# Mutations in a minibinder against a CENP-V/GFA domain-containing protein

The target was a CENP-V/GFA domain-containing protein from Pseudomonadota.

Target sequence: MQYKGSCHCGKLTFIAQGELTEALSCNCSICQKKGSLLWFLPQSEVEITVEDDTQATYQFNKHVIEHHFCKVCGIHPYAMGVDPQGNTICAINVRCIDDLELESIKINHFDGRSV

Starting binder: LENKSVEELLEMYKKYMEENDDEEAAHFYALYLLQLALQRVKRQFQQQQNRRRQQLSRRQQQQAQRQLERRLQQIQQRFQRVFREGRRRKRRRQ

All structures and binding outcomes were predicted by a computational model, and none was measured.

## Step 1: Phe28Met/Leu38Thr/Lys42Arg

Predicted binding was about equal to that of the starting design, which remained the reference. Met28 retained most of the ring's hydrophobic packing, including target Phe40 and Ile65, but lost Ile89. Arg42 kept the salt bridge to target Glu22 while losing the hydrogen bond to Thr21. Binder position 38 stayed peripheral.

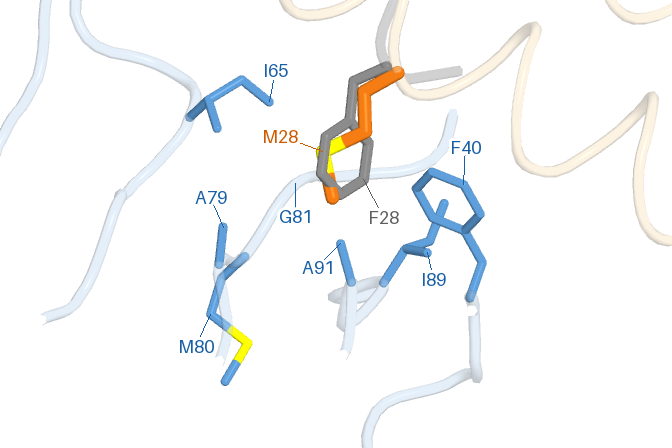
Phe28Met near target Phe40, Ile65 and Ile89, with the old side chain gray, the new one orange and target residues blue. In every panel, a dashed line is a polar contact in that particular model; the description keeps to bonds found in a majority of the models.

## Step 2: Tyr16Arg/Asp22Leu/Gln35Asn

Predicted affinity fell sharply. Asn35, one methylene shorter than glutamine, lost the hydrogen bond to the target Phe40 backbone, and nonpolar Leu22 lost that to target Asn61. Arg16 still lay against target Pro84, making the missing bonds the likelier explanation.

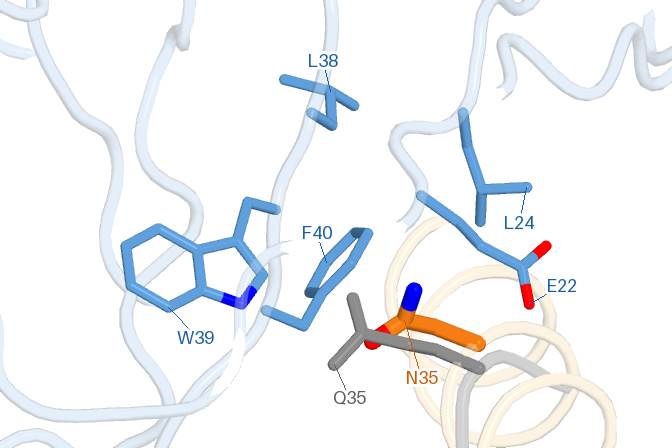
Gln35Asn beside target Trp39 and Phe40.

## Step 3: His27Arg/Phe79Val/Phe83Val

These mutations were computed to be unfavorable. Arg27 exchanged contact with target Phe110 for Gly112, while the smaller Val83 lost both and kept only target Val115. Binder position 79 remained marginal. Reduced coverage of the target Phe110 ring may have contributed.

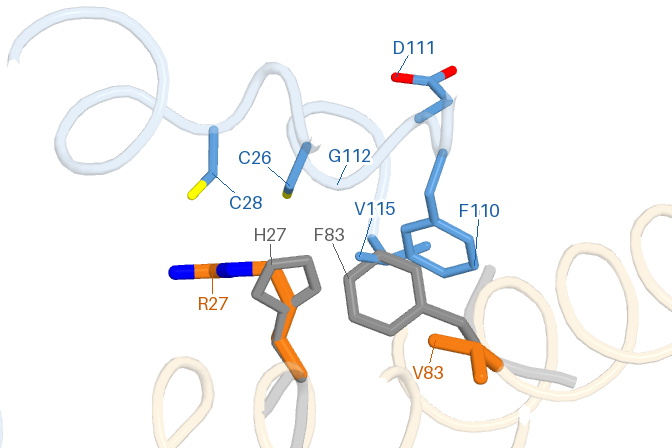
His27Arg/Phe83Val near target Cys28, Phe110 and Val115.

## Step 4: Ala25Gly/Gln76Tyr/Phe79Met

This variant was expected to be a weaker binder. Gly25 lacked the methyl group that had rested on target Val64, and glycine also tends to destabilize helices. Tyr76 traded a hydrogen bond to the target His109 backbone for packing against Asn108. Met79, like its predecessor, only grazed target Phe110.

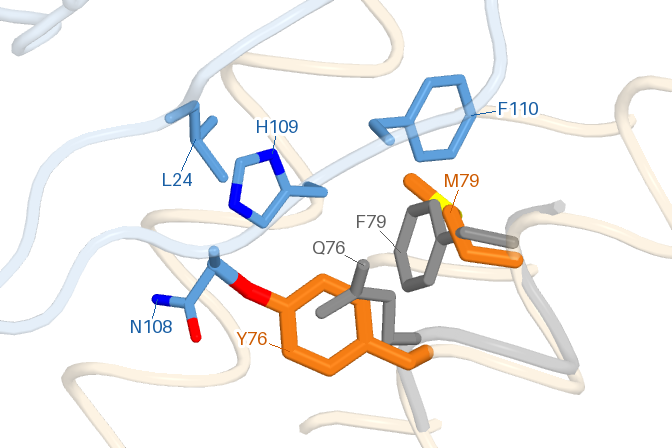
Gln76Tyr/Phe79Met alongside target Asn108, His109 and Phe110.

## Step 5: Glu24Phe/His27Met/Gln39Leu

The combination was predicted to be harmless but was not retained. Phe24 lost the hydrogen bond to target His67, yet stayed against Phe60 and reached Ile30. Met27 lost target Phe110, and Leu39 gained packing with target Glu19. The new packing may have offset the losses.

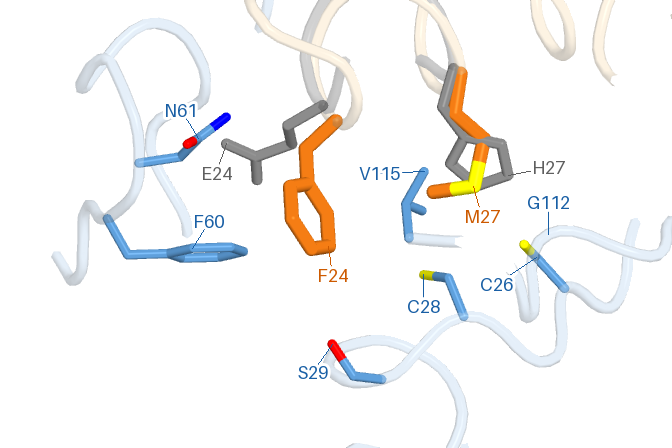
Glu24Phe/His27Met near target Cys28, Phe60 and Asn61.

## Step 6: Glu23His/Glu24Lys/Leu34Tyr

Predicted binding was much weaker, and the binder could not be placed reliably. In the reference, Glu24 hydrogen-bonded to target His67 and Leu34 contacted target Phe110, whereas Glu23 hardly engaged. Charge reversal at 24 or added bulk at 34 could have been responsible.

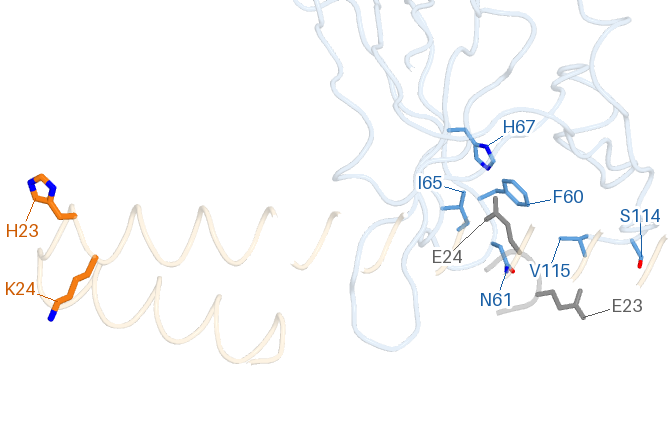
Glu23His/Glu24Lys superimposed on the reference pose, near target Phe60, His67 and Val115.

## Step 7: Glu24Asp/Lys42Arg/Gln80Glu

Predicted affinity rose, and this variant became the reference. The shorter Asp24 kept the hydrogen bond to target His67 and the packing with Phe60 and Ile65. Nearby, binder Asp22 gained a bond to the target Lys62 backbone and binder Ala25 reached target Ile65, suggesting a closer local fit. Arg42 preserved the salt bridge to target Glu22 despite lying near the positive Lys106, and Glu80 made the same contacts as glutamine. No mutation could be credited alone.

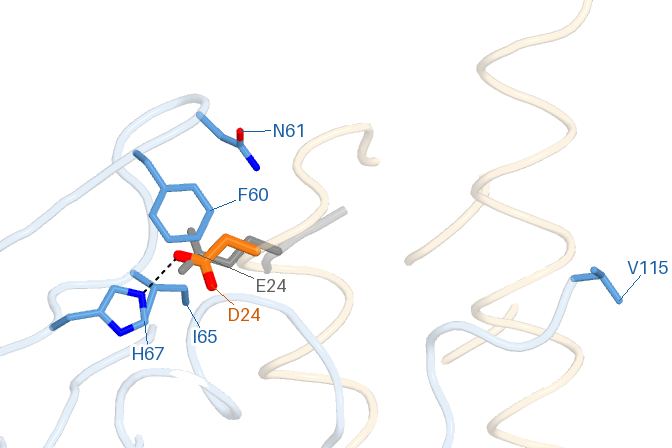
Glu24Asp beside target Phe60, Ile65 and His67.

## Step 8: His27Gln/Gln35Leu/Phe79Leu

Against the new reference, this set was predicted to be harmful. Leu35 packed more widely, reaching target Leu24 and Trp39, but could not hydrogen-bond to the Phe40 backbone. Gln27 lost target Phe110, and Leu79 had no consistent partner. Extra packing apparently did not repay these losses.

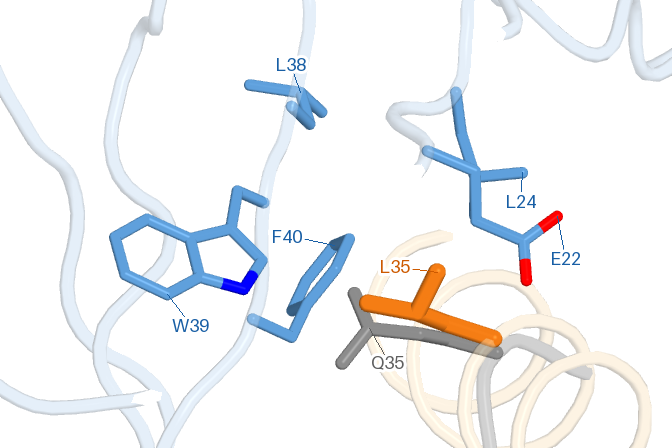
Gln35Leu among target Leu24, Trp39 and Phe40.

## Step 9: Glu80His/Phe83Leu/Arg87His

Predicted affinity was essentially unchanged, and the reference stood. His80 kept the bond to the target Asp111 backbone and added one to Ser114, while Leu83 still covered target Phe110. His87 lost the bond to the target Gly112 backbone, which binder His27 took up at the expense of its own packing.

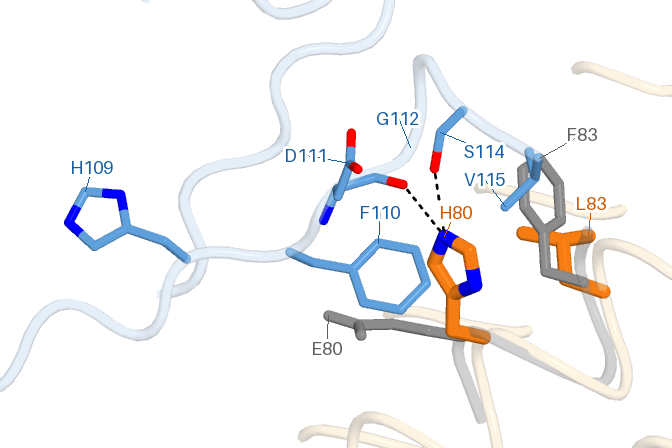
Glu80His/Phe83Leu near target Phe110, Asp111 and Ser114.

## Step 10: Asp22Ala/Glu23Met/Glu80Met

Removing these carboxylates was computed to be unfavorable. Ala22 and Met80 lost hydrogen bonds to the target backbone at Lys62 and Asp111, respectively, and Met23 added little. Binder Asp21 also lost its salt bridge to target Lys62, and binder Asp24 its bond to target His67. These target regions appeared to prefer polar partners.

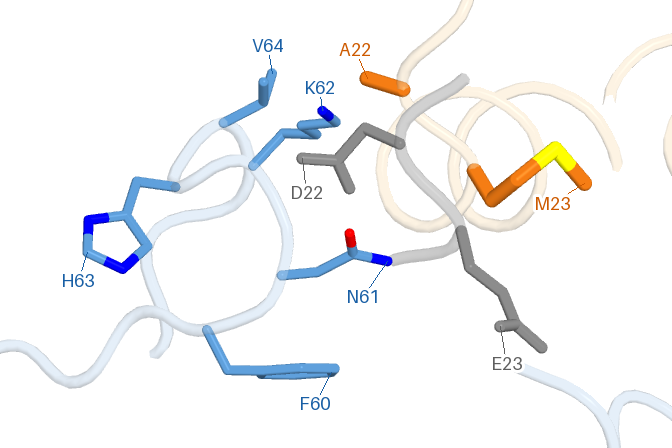
Asp22Ala/Glu23Met beside target Asn61, Lys62 and Val64.

## Step 11: Leu34Gln/Leu38Lys/Arg84Met

Weaker binding was predicted. Lys38 formed a salt bridge with target Glu22, but Met84 lost arginine's hydrogen bonds to the target backbone at Asp111 and Ser114. Gln34 placed a polar amide against hydrophobic target Leu24 and Phe110. Either change may have outweighed the new ion pair.

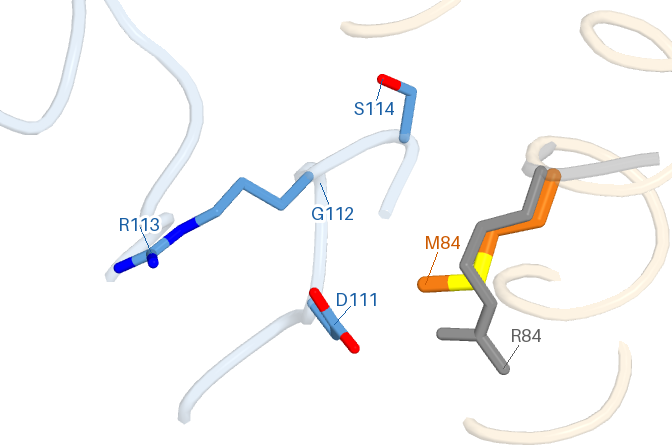
Arg84Met alongside target Asp111, Gly112 and Ser114.

## Step 12: His27Val/Arg84His/Arg87Met

This variant was expected to be a stronger binder, and all three mutations were carried into the reference. Unlike methionine in step 11, His84 kept the bond to the target Asp111 backbone, and it also bonded to that side chain. Met87 exchanged a bond to target Gly112 for packing against Ser114, which gained a hydrogen bond from binder Glu23. Val27 retained only target Cys28. A better fit to the target's C-terminal loop was one plausible cause.

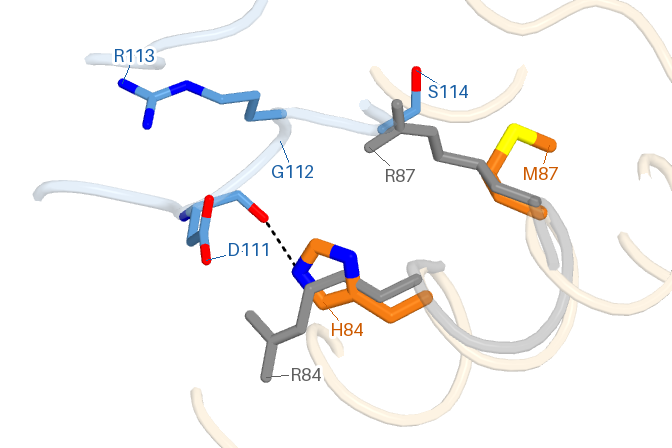
Arg84His/Arg87Met near target Asp111, Gly112 and Ser114.

## Step 13: Asp24Ser/Phe28Tyr/Tyr29His

A large fall in predicted affinity followed, with no dependable model of the complex. In the reference, Asp24 bonded to target His67, Tyr29 lay against target Asp83 and Pro84, and Phe28 sat among target Phe40, Ile65 and Ile89. A hydroxyl might fit that nonpolar site poorly, but its effect was not isolated.

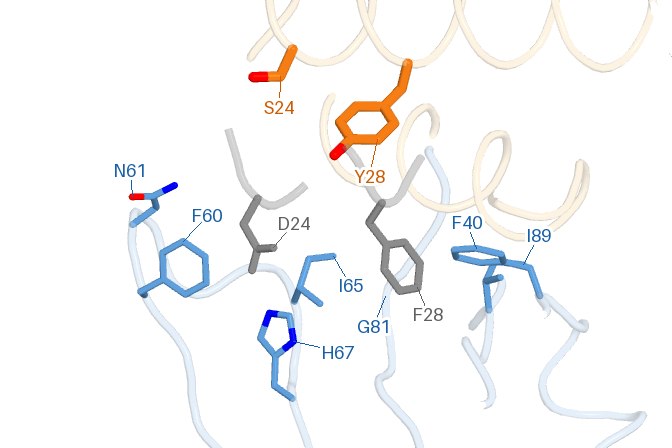
Asp24Ser/Phe28Tyr overlaid on the reference pose, with target Phe40, Ile65 and His67.

## Step 14: Leu31Glu/Tyr32Asn/Arg42Trp

These mutations were predicted to be harmful. Glu31 kept leucine's neighbors, target Leu24, Phe40 and Phe110, but burying a charge among them was probably costly. The smaller Asn32 lost target Ile89, and Trp42 gave up the salt bridge to target Glu22 without finding another partner.

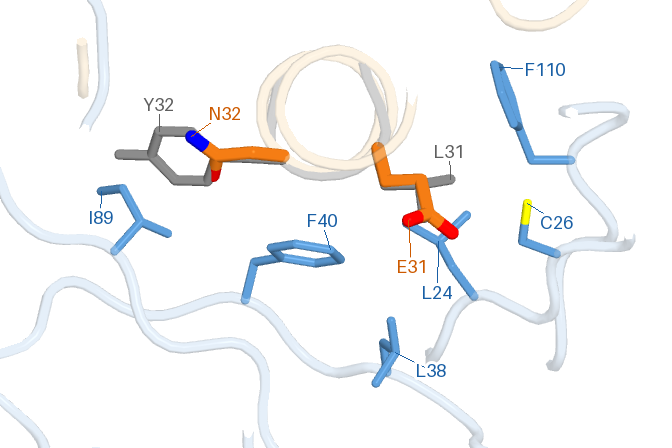
Leu31Glu/Tyr32Asn among target Leu24, Phe40, Ile89 and Phe110.

## Step 15: Phe28Thr/Leu31His/His84Asp

The set was computed to be strongly unfavorable. Thr28 reached only target Ile65 and Gly81, probably leaving much of the hydrophobic site unfilled. His31 brought a polar ring into leucine's nonpolar surroundings. Asp84 lost the hydrogen bonds to target Asp111, whose like charge may have repelled it.

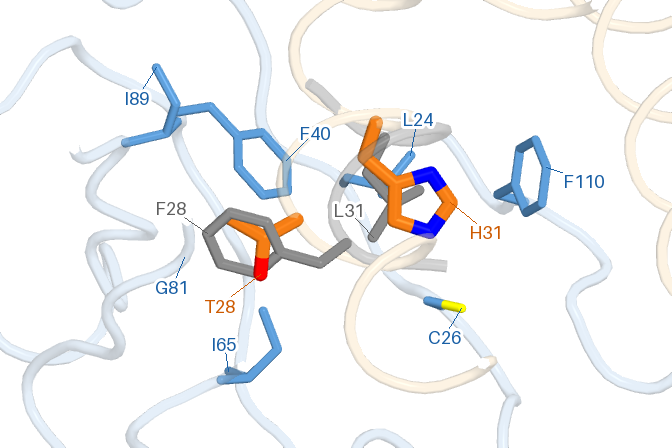
Phe28Thr/Leu31His near target Phe40, Ile65 and Phe110.

## Step 16: Tyr32Leu/Phe83Val/Arg91Ala

Predicted affinity fell. Leu32 preserved contact with target Phe40 and Ile89, but Val83 shifted from target Gly112 and Ser114 to Phe110. Ala91 lost the bond to the target Ser114 backbone and the packing with Ser114 and Val115. Both changes suggested a looser hold on the target's C-terminus.

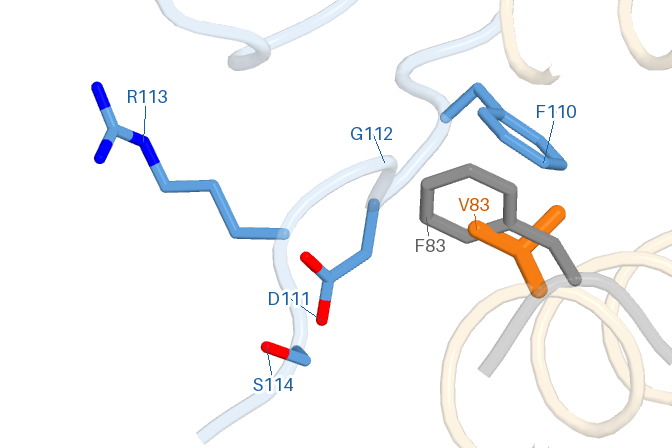
Phe83Val beside target Phe110, Gly112 and Ser114.

## Step 17: Asp24Lys/Gln39Met/Phe83Leu

This variant was expected to be a far weaker binder, and its contacts were too uncertain to assign. Binder Gln39 had been peripheral, and Leu83 had been tolerated in step 9. The likeliest cause was therefore Lys24, a long cation replacing the short acid bonded to target His67.

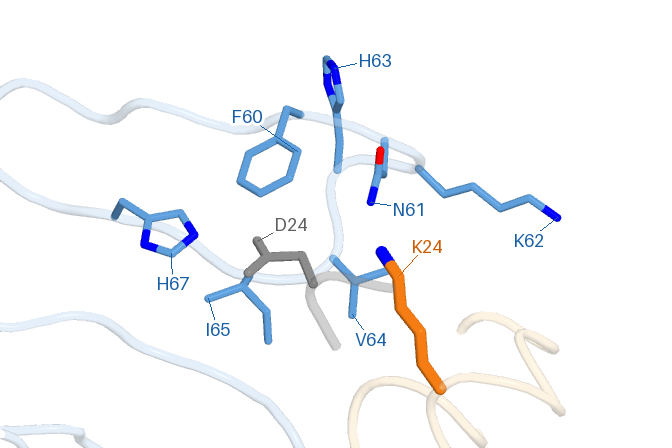
Asp24Lys placed on the reference pose, near target Phe60, Lys62 and His67.

## Step 18: Asp22Ile/Asp24Lys/Gln35Val

Predicted binding was again much weaker, and no reliable arrangement emerged. The replaced side chains had hydrogen-bonded to target Lys62, His67 and Phe40, respectively. The result agreed with the other Lys24 variants, although neither Ile22 nor Val35 could have supplied its predecessor's bond.

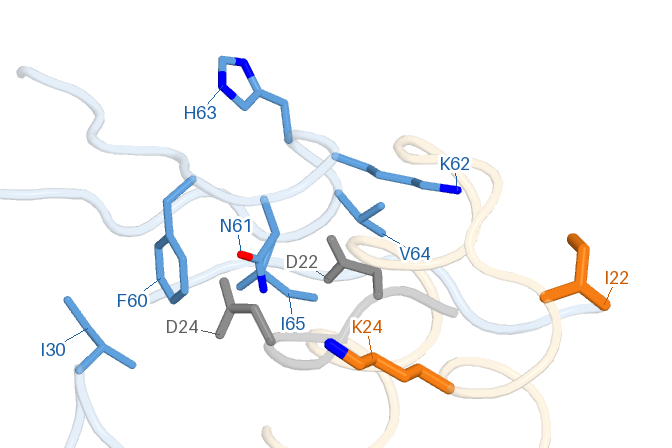
Asp22Ile/Asp24Lys superimposed on the reference pose, beside target Phe60, Lys62 and Ile65.

## Step 19: Gln47Arg/Glu69Asp/Gln76Leu

The mutations were predicted to be harmless, and the reference was kept. Arg47, like glutamine, made no lasting contact. Asp69 lost the salt bridge to target Lys106 and Leu76 the bond to the target His109 backbone. Both interactions seemed dispensable, although binder Phe83 regained target Phe110 and may have compensated.

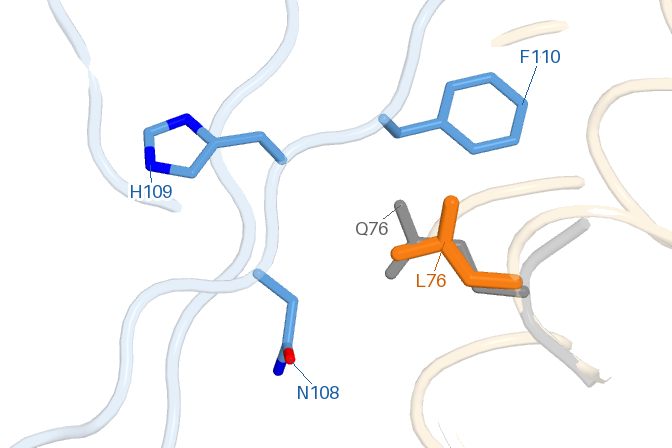
Gln76Leu alongside target Asn108, His109 and Phe110.

## Glu24Asp/His27Val/Lys42Arg/Gln80Glu/Arg84His/Arg87Met

The best design combined the mutations of steps 7 and 12. Its predicted binding was stronger than that of the starting design, and its interface was modelled with confidence.

Final binder: LENKSVEELLEMYKKYMEENDDEDAAVFYALYLLQLALQRVRRQFQQQQNRRRQQLSRRQQQQAQRQLERRLQQIQQRFERVFHEGMRRKRRRQ

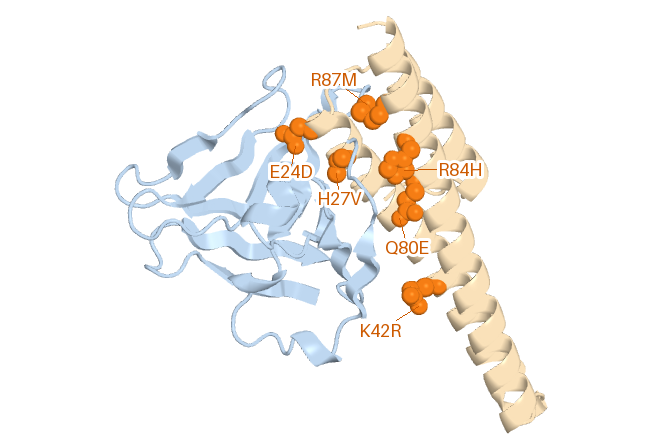
The final complex, with the target pale blue, the binder pale orange and side chains that differ from the start as orange spheres.

## What the predictions favored

The predictions favored a hydrophobic center on the binder's second helix, with Phe28, Leu31, Tyr32 and Leu34 covering target Leu24, Phe40, Ile65, Ile89 and Phe110. Binder position 28 appeared to need a large nonpolar side chain, and methionine was tolerated.

Around this center, they favored polar binder residues: Asp22 and Gln35 bonding to the target backbone, Asp24 facing target His67, and arginine or lysine at 42 facing target Glu22. Along the target's C-terminal loop, hydrogen-bonding side chains suited binder positions 80, 84 and 91, and phenylalanine or leucine suited 83.

Because mutations came in groups, individual liabilities remained inferences. The predictions argued most consistently against lysine at binder position 24. They also disfavored combinations with threonine or tyrosine at 28, polar residues at 31, nonpolar residues at 22, valine at 83, or a replacement for Gln35.